# Minibinder mutations against tubulin-specific chaperone A

The starting design is a 68-residue helical minibinder that lies against the helices of tubulin-specific chaperone A from Exobasidiomycetes. All structures and binding changes here come from computation, and none is a laboratory measurement.

Target sequence: MSDEKSTKRQLTIKTGVVKRLVKEEKSYVKEAQEQEARVAKTEADGKEEWEVKKQKEVLQDCLQMIPDCKKRLEAAVADLQNILEGLEGDIAESDEAKAARDAIESSKAQ

Starting binder: NKEAIKEFKKLIKELQKKADKGGDESFIYETNELISDMEKALRESGGDEALRILIKLLIRRAKFLLSQ

Modelled complex:
């Protein structure tokens, strides 16, 4: 299992991690935007300061998910790039290697 | 309340560390148990909108752990 098949499996697994982290980050960004709007609505509705404060605290929790996710994504991309740099022969042009490079490129299009 | 949320956040951080080391069957079981506990807390939250939003965020975070 230290052959071409094992390397392709490793590429597939780690590509999936990158793709899932990209989706995770987009989800947190959307949730933060929705919570920001919710805070604004709470203020506009004339709610008491303690209610607004609770919503702002939730917004901070939403916002903090984003940098943690970015750090994990950067680590996953670096790990996948290291594997790609070590590829030799036909495996460097495999479908799995191409998918890995596409996922890395997509992660940077943010 | 706040004490349950602090415990959920702590458990998520601990499970994230296990996921980073390569999750096993105990990691999967523990993460699913945490999700179940948080879903119960969500059902019991009543009309506290801020609490409900926070619990949903934590459930989503825990579900992402299982997808890694």
């Amino acid at each position: 299992m230290s052959d071409e098949k094992s390397t392709k499996r490793q590429l597939t697994i780690k590509t999936g991690v990158v793709k899932r982290l990209v989706k995770e980050e987009k989800s947190y960004v959307k949730e933060a935007q929705e919570q920001e709007a919710r805070v604004a609505k709470t203020e506009a509705d004339g709610k008491e300061e303690w209610e607004v404060k609770k919503q702002k605290e939730v917004l901070q929790d939403c916002l903090q998910m984003i940098p943690d996710c970015k750090k994990r994504l950067e680590a996953a991309v670096a790990d996948l790039q290291n594997i790609l740099e070590g590829l030799e022969g036909d495996i460097a042009e495999s479908d799995e290697a191409k998918a890995a490079r596409d996922a890395i490129e997509s992660s940077k299009a943010q | 309340n706040k004490e349950a949320i602090k415990e959920f956040k702590k458990l998520i951080k601990e499970l994230q560390k296990k996921a980073d080391k390569g999750g096993d069957e105990s990691f999967i079981y523990e993460t699913n148990e945490l999700i179940s506990d948080m879903e119960k807390a969500l059902r019991e939250s009543g009309g506290d909108e801020a609490l409900r939003i926070l619990i949903k965020l934590l459930i989503r975070r825990a579900k992402f752990l299982l997808s890694q």

Binder helix 3 supplies most of the interface. Its A50, I53, L54 and L57 pack along target K54, R38, V58, D61, C62 and M65, while its F64 rests on target E24, S27 and Y28. Binder K9, D48, R60 and R61 form salt bridges with target D61, K54, E31 and D68, respectively. Target R72 packs against binder Q16 but also lies near the like charge of binder R61.

Each mutant is built from the incumbent, the best design so far, and compared with it.

## 1. L54→A + R60→Y

Built from the starting design, L54→A + R60→Y is predicted to be a much weaker binder. Binder L54 packs on target D61, and binder R60 pairs with target E31. Alanine offers less surface and tyrosine no positive charge, but the mutant has no reliable pose in which to separate these effects.

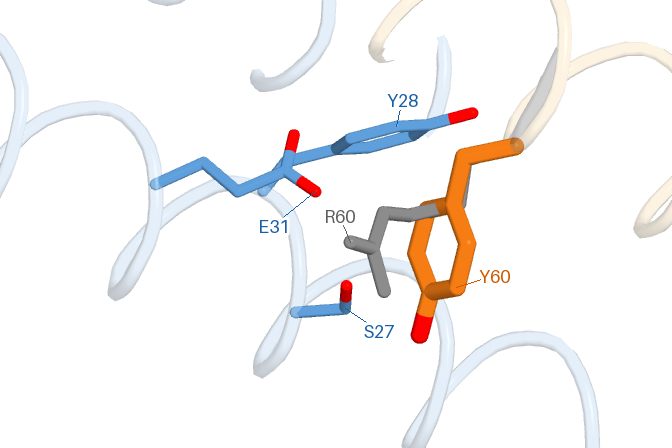
R60→Y is overlaid on the earlier pose near target S27, Y28 and E31, with the old side chain gray, the new one orange and target residues blue. The close-ups each come from a single predicted structure, whose polar contacts are dashed; the text counts only contacts that most of the models share.

## 2. E49→N + R60→W

Predicted binding deteriorates sharply after E49→N + R60→W. Binder E49 only grazes target R38 and Q55, whereas tryptophan puts a bulky neutral ring in place of the salt bridge to target E31. That swap is a plausible cause, though the mutant's placement is too uncertain to tell.

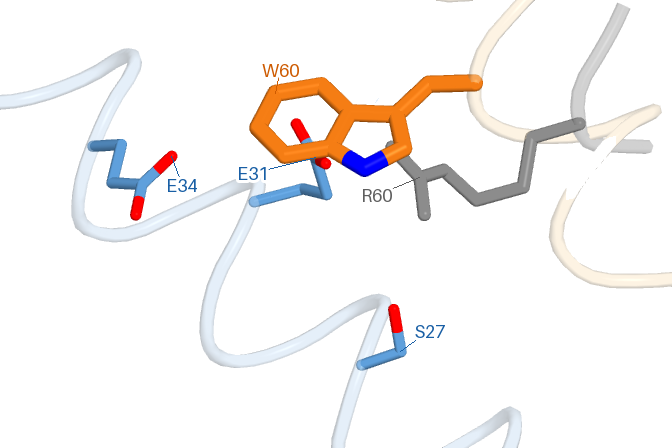
R60→W is shown with target S27, E31 and E34.

## 3. K9→R + R61→Y

K9→R + R61→Y greatly weakens predicted binding. Arginine could in principle preserve binder K9's bridge to target D61. Tyrosine cannot keep binder R61's bridge to target D68, although it removes a like charge near target R72. Again, no dependable pose emerges.

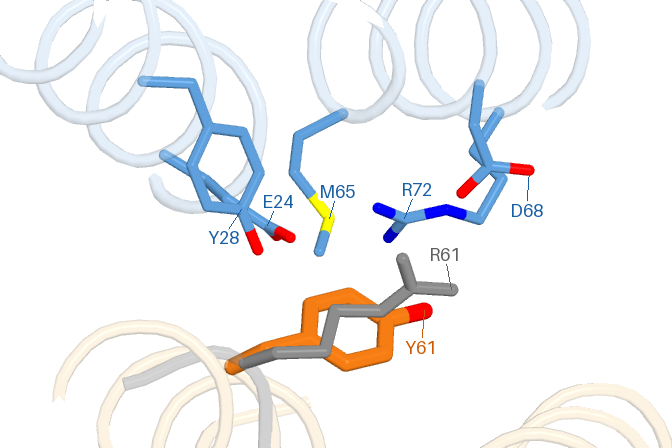
R61→Y is overlaid on the earlier pose beside target E24, Y28, M65, D68 and R72.

## 4. R43→K + A50→S

When R43→K + A50→S is modeled, the complex is destabilized. Binder position 43, in helix 2, has no steady target contact either way, and S50 packs on target K54 just as alanine does. A hydroxyl may suit the lysine's hydrocarbon stem less well, but the contacts do not explain the decline.

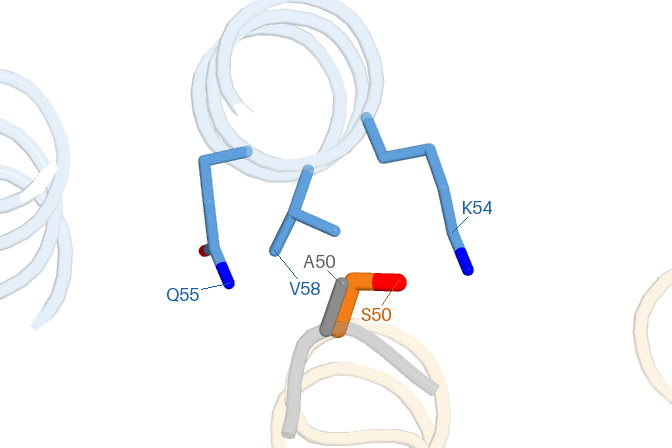
A50→S is shown with target K54, Q55 and V58.

## 5. N1→P + K17→E

With N1→P + K17→E, predicted binding improves greatly, and this mutant becomes the incumbent. Neither position touches the target steadily, before or after, yet the pose shifts.

Binder helix 1 gains hydrogen bonds from Q16 to target Y28 and from the A19 backbone to target R20, which also forms a salt bridge with binder D20. In helix 3, I53 leaves target V58, and L54 and L57 stop packing on target D61. Binder L57 now rests on target E31, and binder R60 pairs with target E34. The effect seems indirect: the charge reversal at 17 might ease helix 1's approach to the target's arginines, but neither mutation is tested alone.

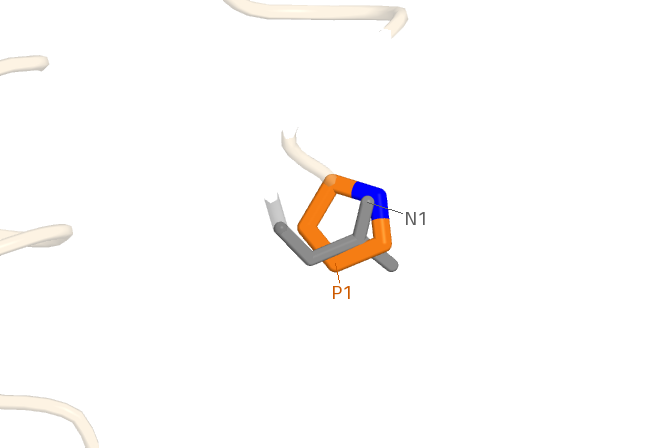
N1→P is shown, with no target residue close enough to draw.

## 6. L57→R + L65→I

Made from the new incumbent, L57→R + L65→I is a far weaker binder in the prediction. Binder R57 replaces leucine's packing on target E31 with salt bridges to E31 and D61, and packs on target C62. Binder position 65 loses its faint touch on target R20 and E24, and binder A19 loses its backbone hydrogen bond to R20. The added charge pairs apparently do not compensate.

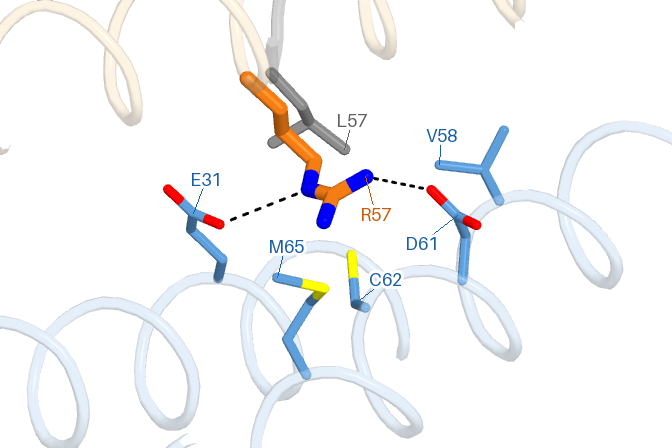
L57→R is shown among target E31, V58, D61, C62 and M65.

## 7. K21→P + R60→Q

After K21→P + R60→Q, computed binding falls steeply. Binder Q60 merely brushes target S27 and E31, giving up the bridge to E34, and position 21 loses a marginal contact with target I13. Proline may distort the end of helix 1, which would fit the loss of binder A19's bond to target R20 and binder D20's bridge to target R72.

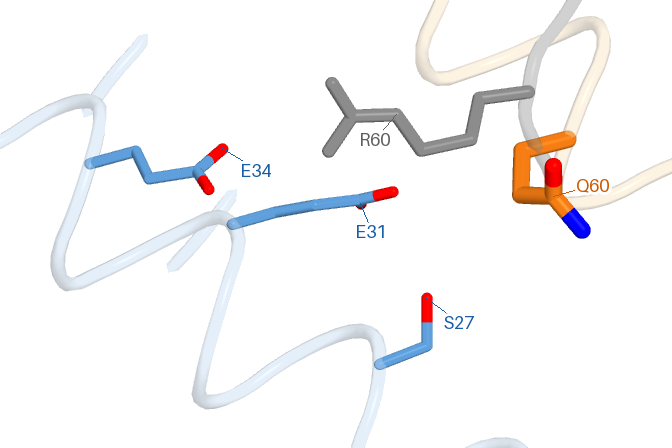
R60→Q is shown with target S27, E31 and E34.

## 8. K9→D + F64→M

K9→D + F64→M is predicted to weaken binding substantially. The binder adopts a different pose, with its residue 9 paired to target K54 instead of D61. Binder M64 has no steady contact, whereas phenylalanine packs on target K23, E24 and S27. Repulsion between the new aspartate and target D61 could drive the move.

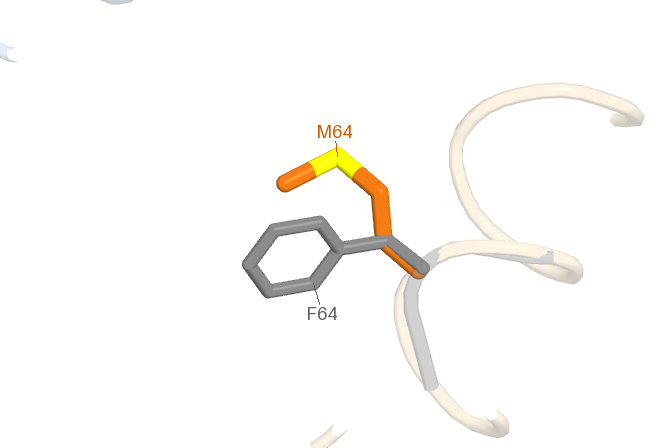
F64→M is shown with the old binder overlaid on the new pose and no target residue near enough to draw.

## 9. Q16→K + F64→Y

Modeling Q16→K + F64→Y strongly destabilizes the complex. In the incumbent, binder Q16 hydrogen-bonds to target E24 and Y28 and packs on R72, so lysine would put a positive charge beside an arginine. Tyrosine adds a hydroxyl to the ring lying on target K23, E24 and S27. With no trustworthy pose, either could be responsible.

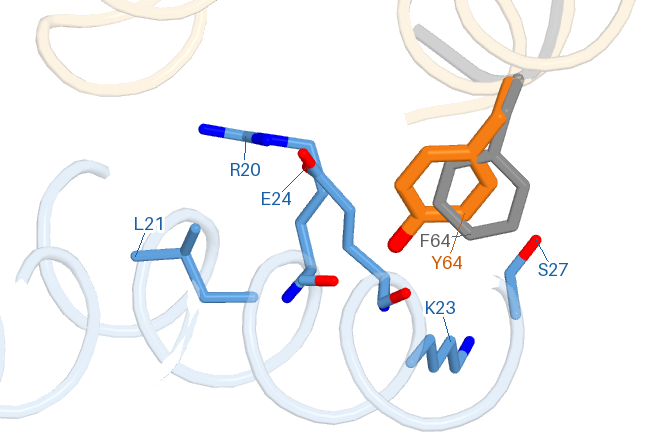
F64→Y is overlaid on the earlier pose near target R20, L21, K23, E24 and S27.

## 10. A50→W + F64→M

For A50→W + F64→M, predicted binding improves, and the pair is carried forward. Binder W50 covers target V58 as well as K54, plausibly because its broad ring suits their hydrocarbon surfaces. Binder M64 keeps target K23 and E24 but lets go of S27.

The gain comes despite losing binder D48's bridge to target K54 and binder Q68's packing on target R20, and despite binder E49 approaching the like charge of target E51. Since F64→M also appears in mutant 8, the charge reversal at position 9 looks the likelier cause of that decline.

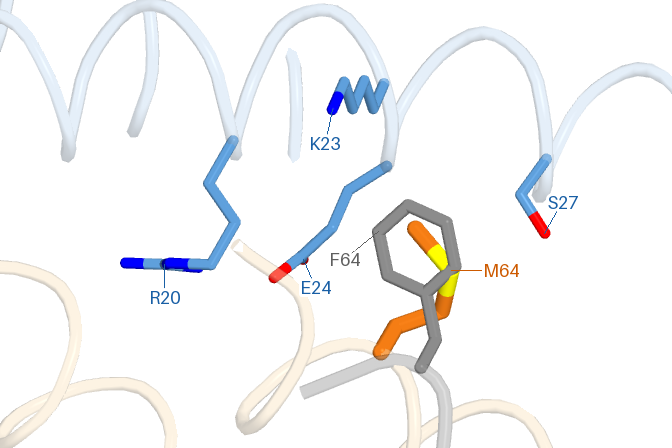
F64→M is shown with target R20, K23, E24 and S27.

## 11. E49→K + R60→H

The E49→K + R60→H mutant of this incumbent is expected to bind much more weakly. Binder K49 removes the like-charge pairing with target E51 but finds no steady partner. The pose is different, and binder H60 trades the bridge to target E34 for a hydrogen bond to E31 and packing on C62 and M65. Relieving an apparent repulsion does not guarantee a gain.

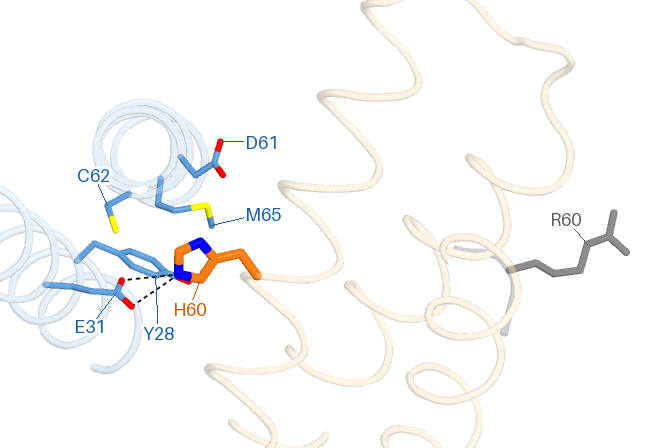
R60→H is shown near target Y28, E31, D61, C62 and M65, with the old binder overlaid on the new pose.

## 12. A19→D + R61→Y

Modeled binding deteriorates markedly after A19→D + R61→Y. Binder D19 keeps the backbone bond to target R20 and adds a salt bridge to it, but sits near acidic target E24. Binder Y61 still packs on target Y28 and M65, yet lacks arginine's bridges to E31 and D61. The pose shifts, and binder D20, R60 and M64 also lose contacts. Either change in charge could be the trigger.

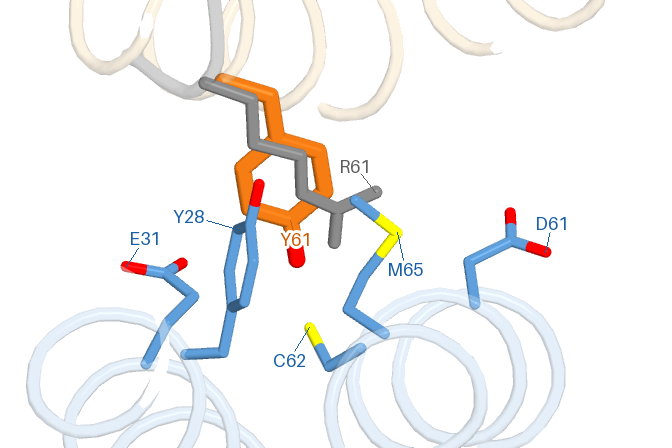
R61→Y is shown with target Y28, E31, D61, C62 and M65.

## 13. L54→N + Q68→W

L54→N + Q68→W leaves predicted binding about unchanged, so the incumbent stays. Binder position 54 only skims target V58 with either side chain, which may explain why a polar residue is tolerated. At the binder's C terminus, W68 replaces a light touch on target K23 with packing on G16, V17 and R20, for no net benefit.

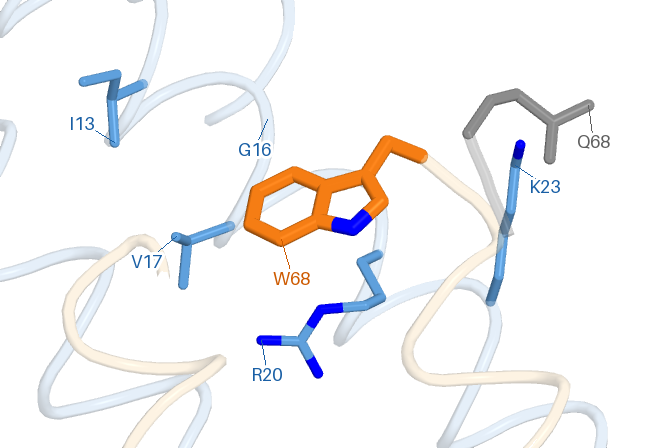
Q68→W is shown with target I13, G16, V17, R20 and K23.

## 14. A19→K + L57→T

In the model, A19→K + L57→T severely destabilizes the complex. Binder K19 packs on target R20, itself positively charged, without the backbone hydrogen bond. Binder T57, shorter than leucine and less suited to a helix, hardly reaches target E31. Binder D20's packing on target L21 and binder R60's bridge to target E34 also go, suggesting that both helices loosen.

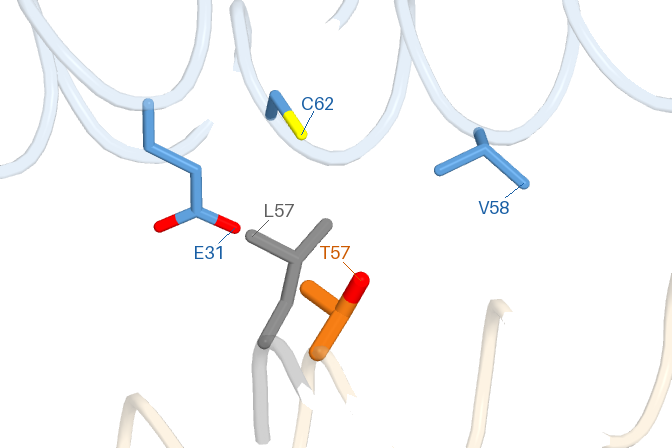
L57→T is shown with target E31, V58 and C62.

## 15. L57→H + L65→V

With L57→H + L65→V, predicted binding worsens. As the pose shifts, binder residue 57 leaves target E31 to pack on V58 and D61 and hydrogen-bond to the latter. Binder V65 gains a backbone bond to target R20, while binder A19 loses its own. Binder K9 also loses its bridge to target D61, so the new bonds seem to come at the expense of established ones.

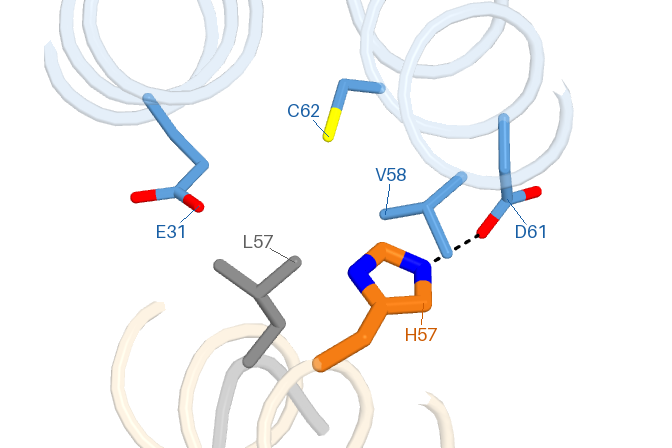
L57→H is shown with target E31, V58, D61 and C62.

## 16. R60→N + M64→V

R60→N + M64→V is predicted to be neither stronger nor weaker than the incumbent, which is retained. Binder N60 gives up the bridge to target E34 and only grazes E31, while V64 keeps target E24 but not K23. The E34 bridge thus appears dispensable, pointing toward the proline as the larger problem in mutant 7.

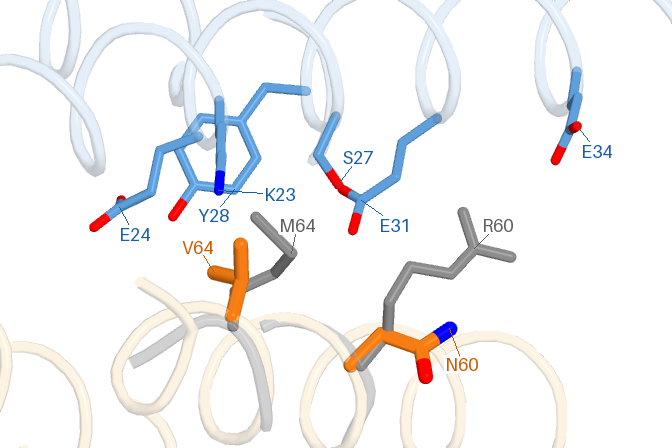
R60→N + M64→V is shown with target K23, E24, S27, Y28, E31 and E34.

## 17. R60→H + R61→K

Predicted binding remains comparable after R60→H + R61→K, and the incumbent stands. Binder H60 hydrogen-bonds to target S27 and packs on Y28 and E31. Binder K61 keeps target Y28 and M65 without arginine's salt bridges, and new packing by binder L57 on target C62 and M65 may compensate. Histidine at 60 is therefore tolerable, which casts suspicion on E49→K, or the combination, in mutant 11.

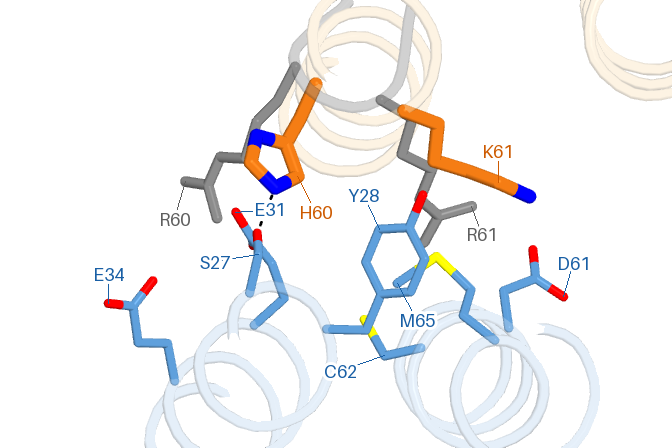
R60→H + R61→K is shown with target S27, Y28, E31, E34, D61, C62 and M65.

## 18. I53→V + R60→Y

I53→V + R60→Y heavily weakens computed binding. Binder residue 53 moves from target R38 to L59, Q60 and L63, while residue 60 leaves target E31 and E34 for V29 and I66. These partners lie outside the incumbent's site, suggesting that the smaller valine, the bulky tyrosine or both dislodge helix 3.

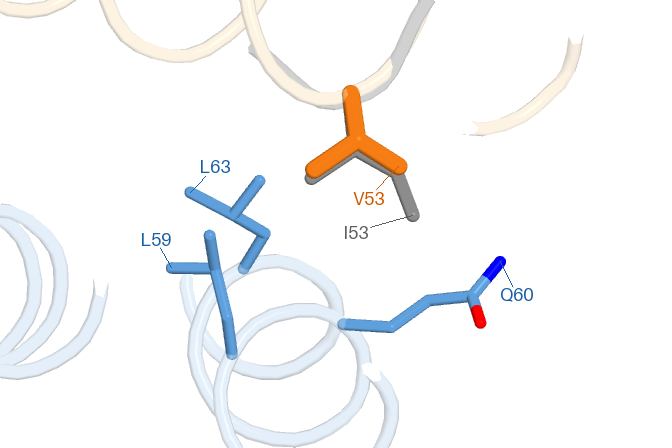
I53→V is shown near target L59, Q60 and L63, with the old binder overlaid on the new pose.

## What this target wants from a binder

The best design is mutant 10, which carries N1→P + K17→E + A50→W + F64→M. Its interface is modeled with confidence, and it is predicted to bind far better than the start.

Final binder: PKEAIKEFKKLIKELQEKADKGGDESFIYETNELISDMEKALRESGGDEWLRILIKLLIRRAKMLLSQ

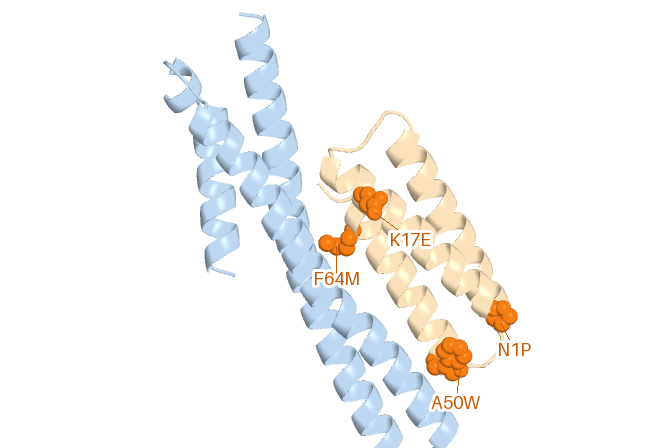
The whole final complex is shown with the target pale blue, the binder pale orange and side chains that differ from the start as orange spheres.

The predictions favor a binder that engages both helix 1 and helix 3, though paired mutations make single-residue preferences provisional. On helix 1, they favor positive K9 opposite target D61, neutral polar Q16 at target Y28 and R72, small A19 with its backbone bonded to target R20, and acidic D20 bridging target R20 and R72. Binder P1 and E17 are worth keeping together despite making no steady contact.

On helix 3, they favor hydrophobic packing, often against the stems of charged residues: binder W50 on target K54 and V58, I53 on target R38, L57 on target E31, and M64 on target K23 and E24. Binder 61 suits a long, positive side chain lying over target Y28 and M65. Binder 60 can be arginine, asparagine or histidine, depending on the accompanying mutation, and positions 54 and 68 appear flexible.

The predictions disfavor tyrosine or tryptophan at binder 60, tyrosine at 61, polar or charged replacements for L57, a charge at 19, charge reversal at 9 and proline at 21. Extra salt bridges offer no predicted gain in the mutants where they come with the loss of established contacts.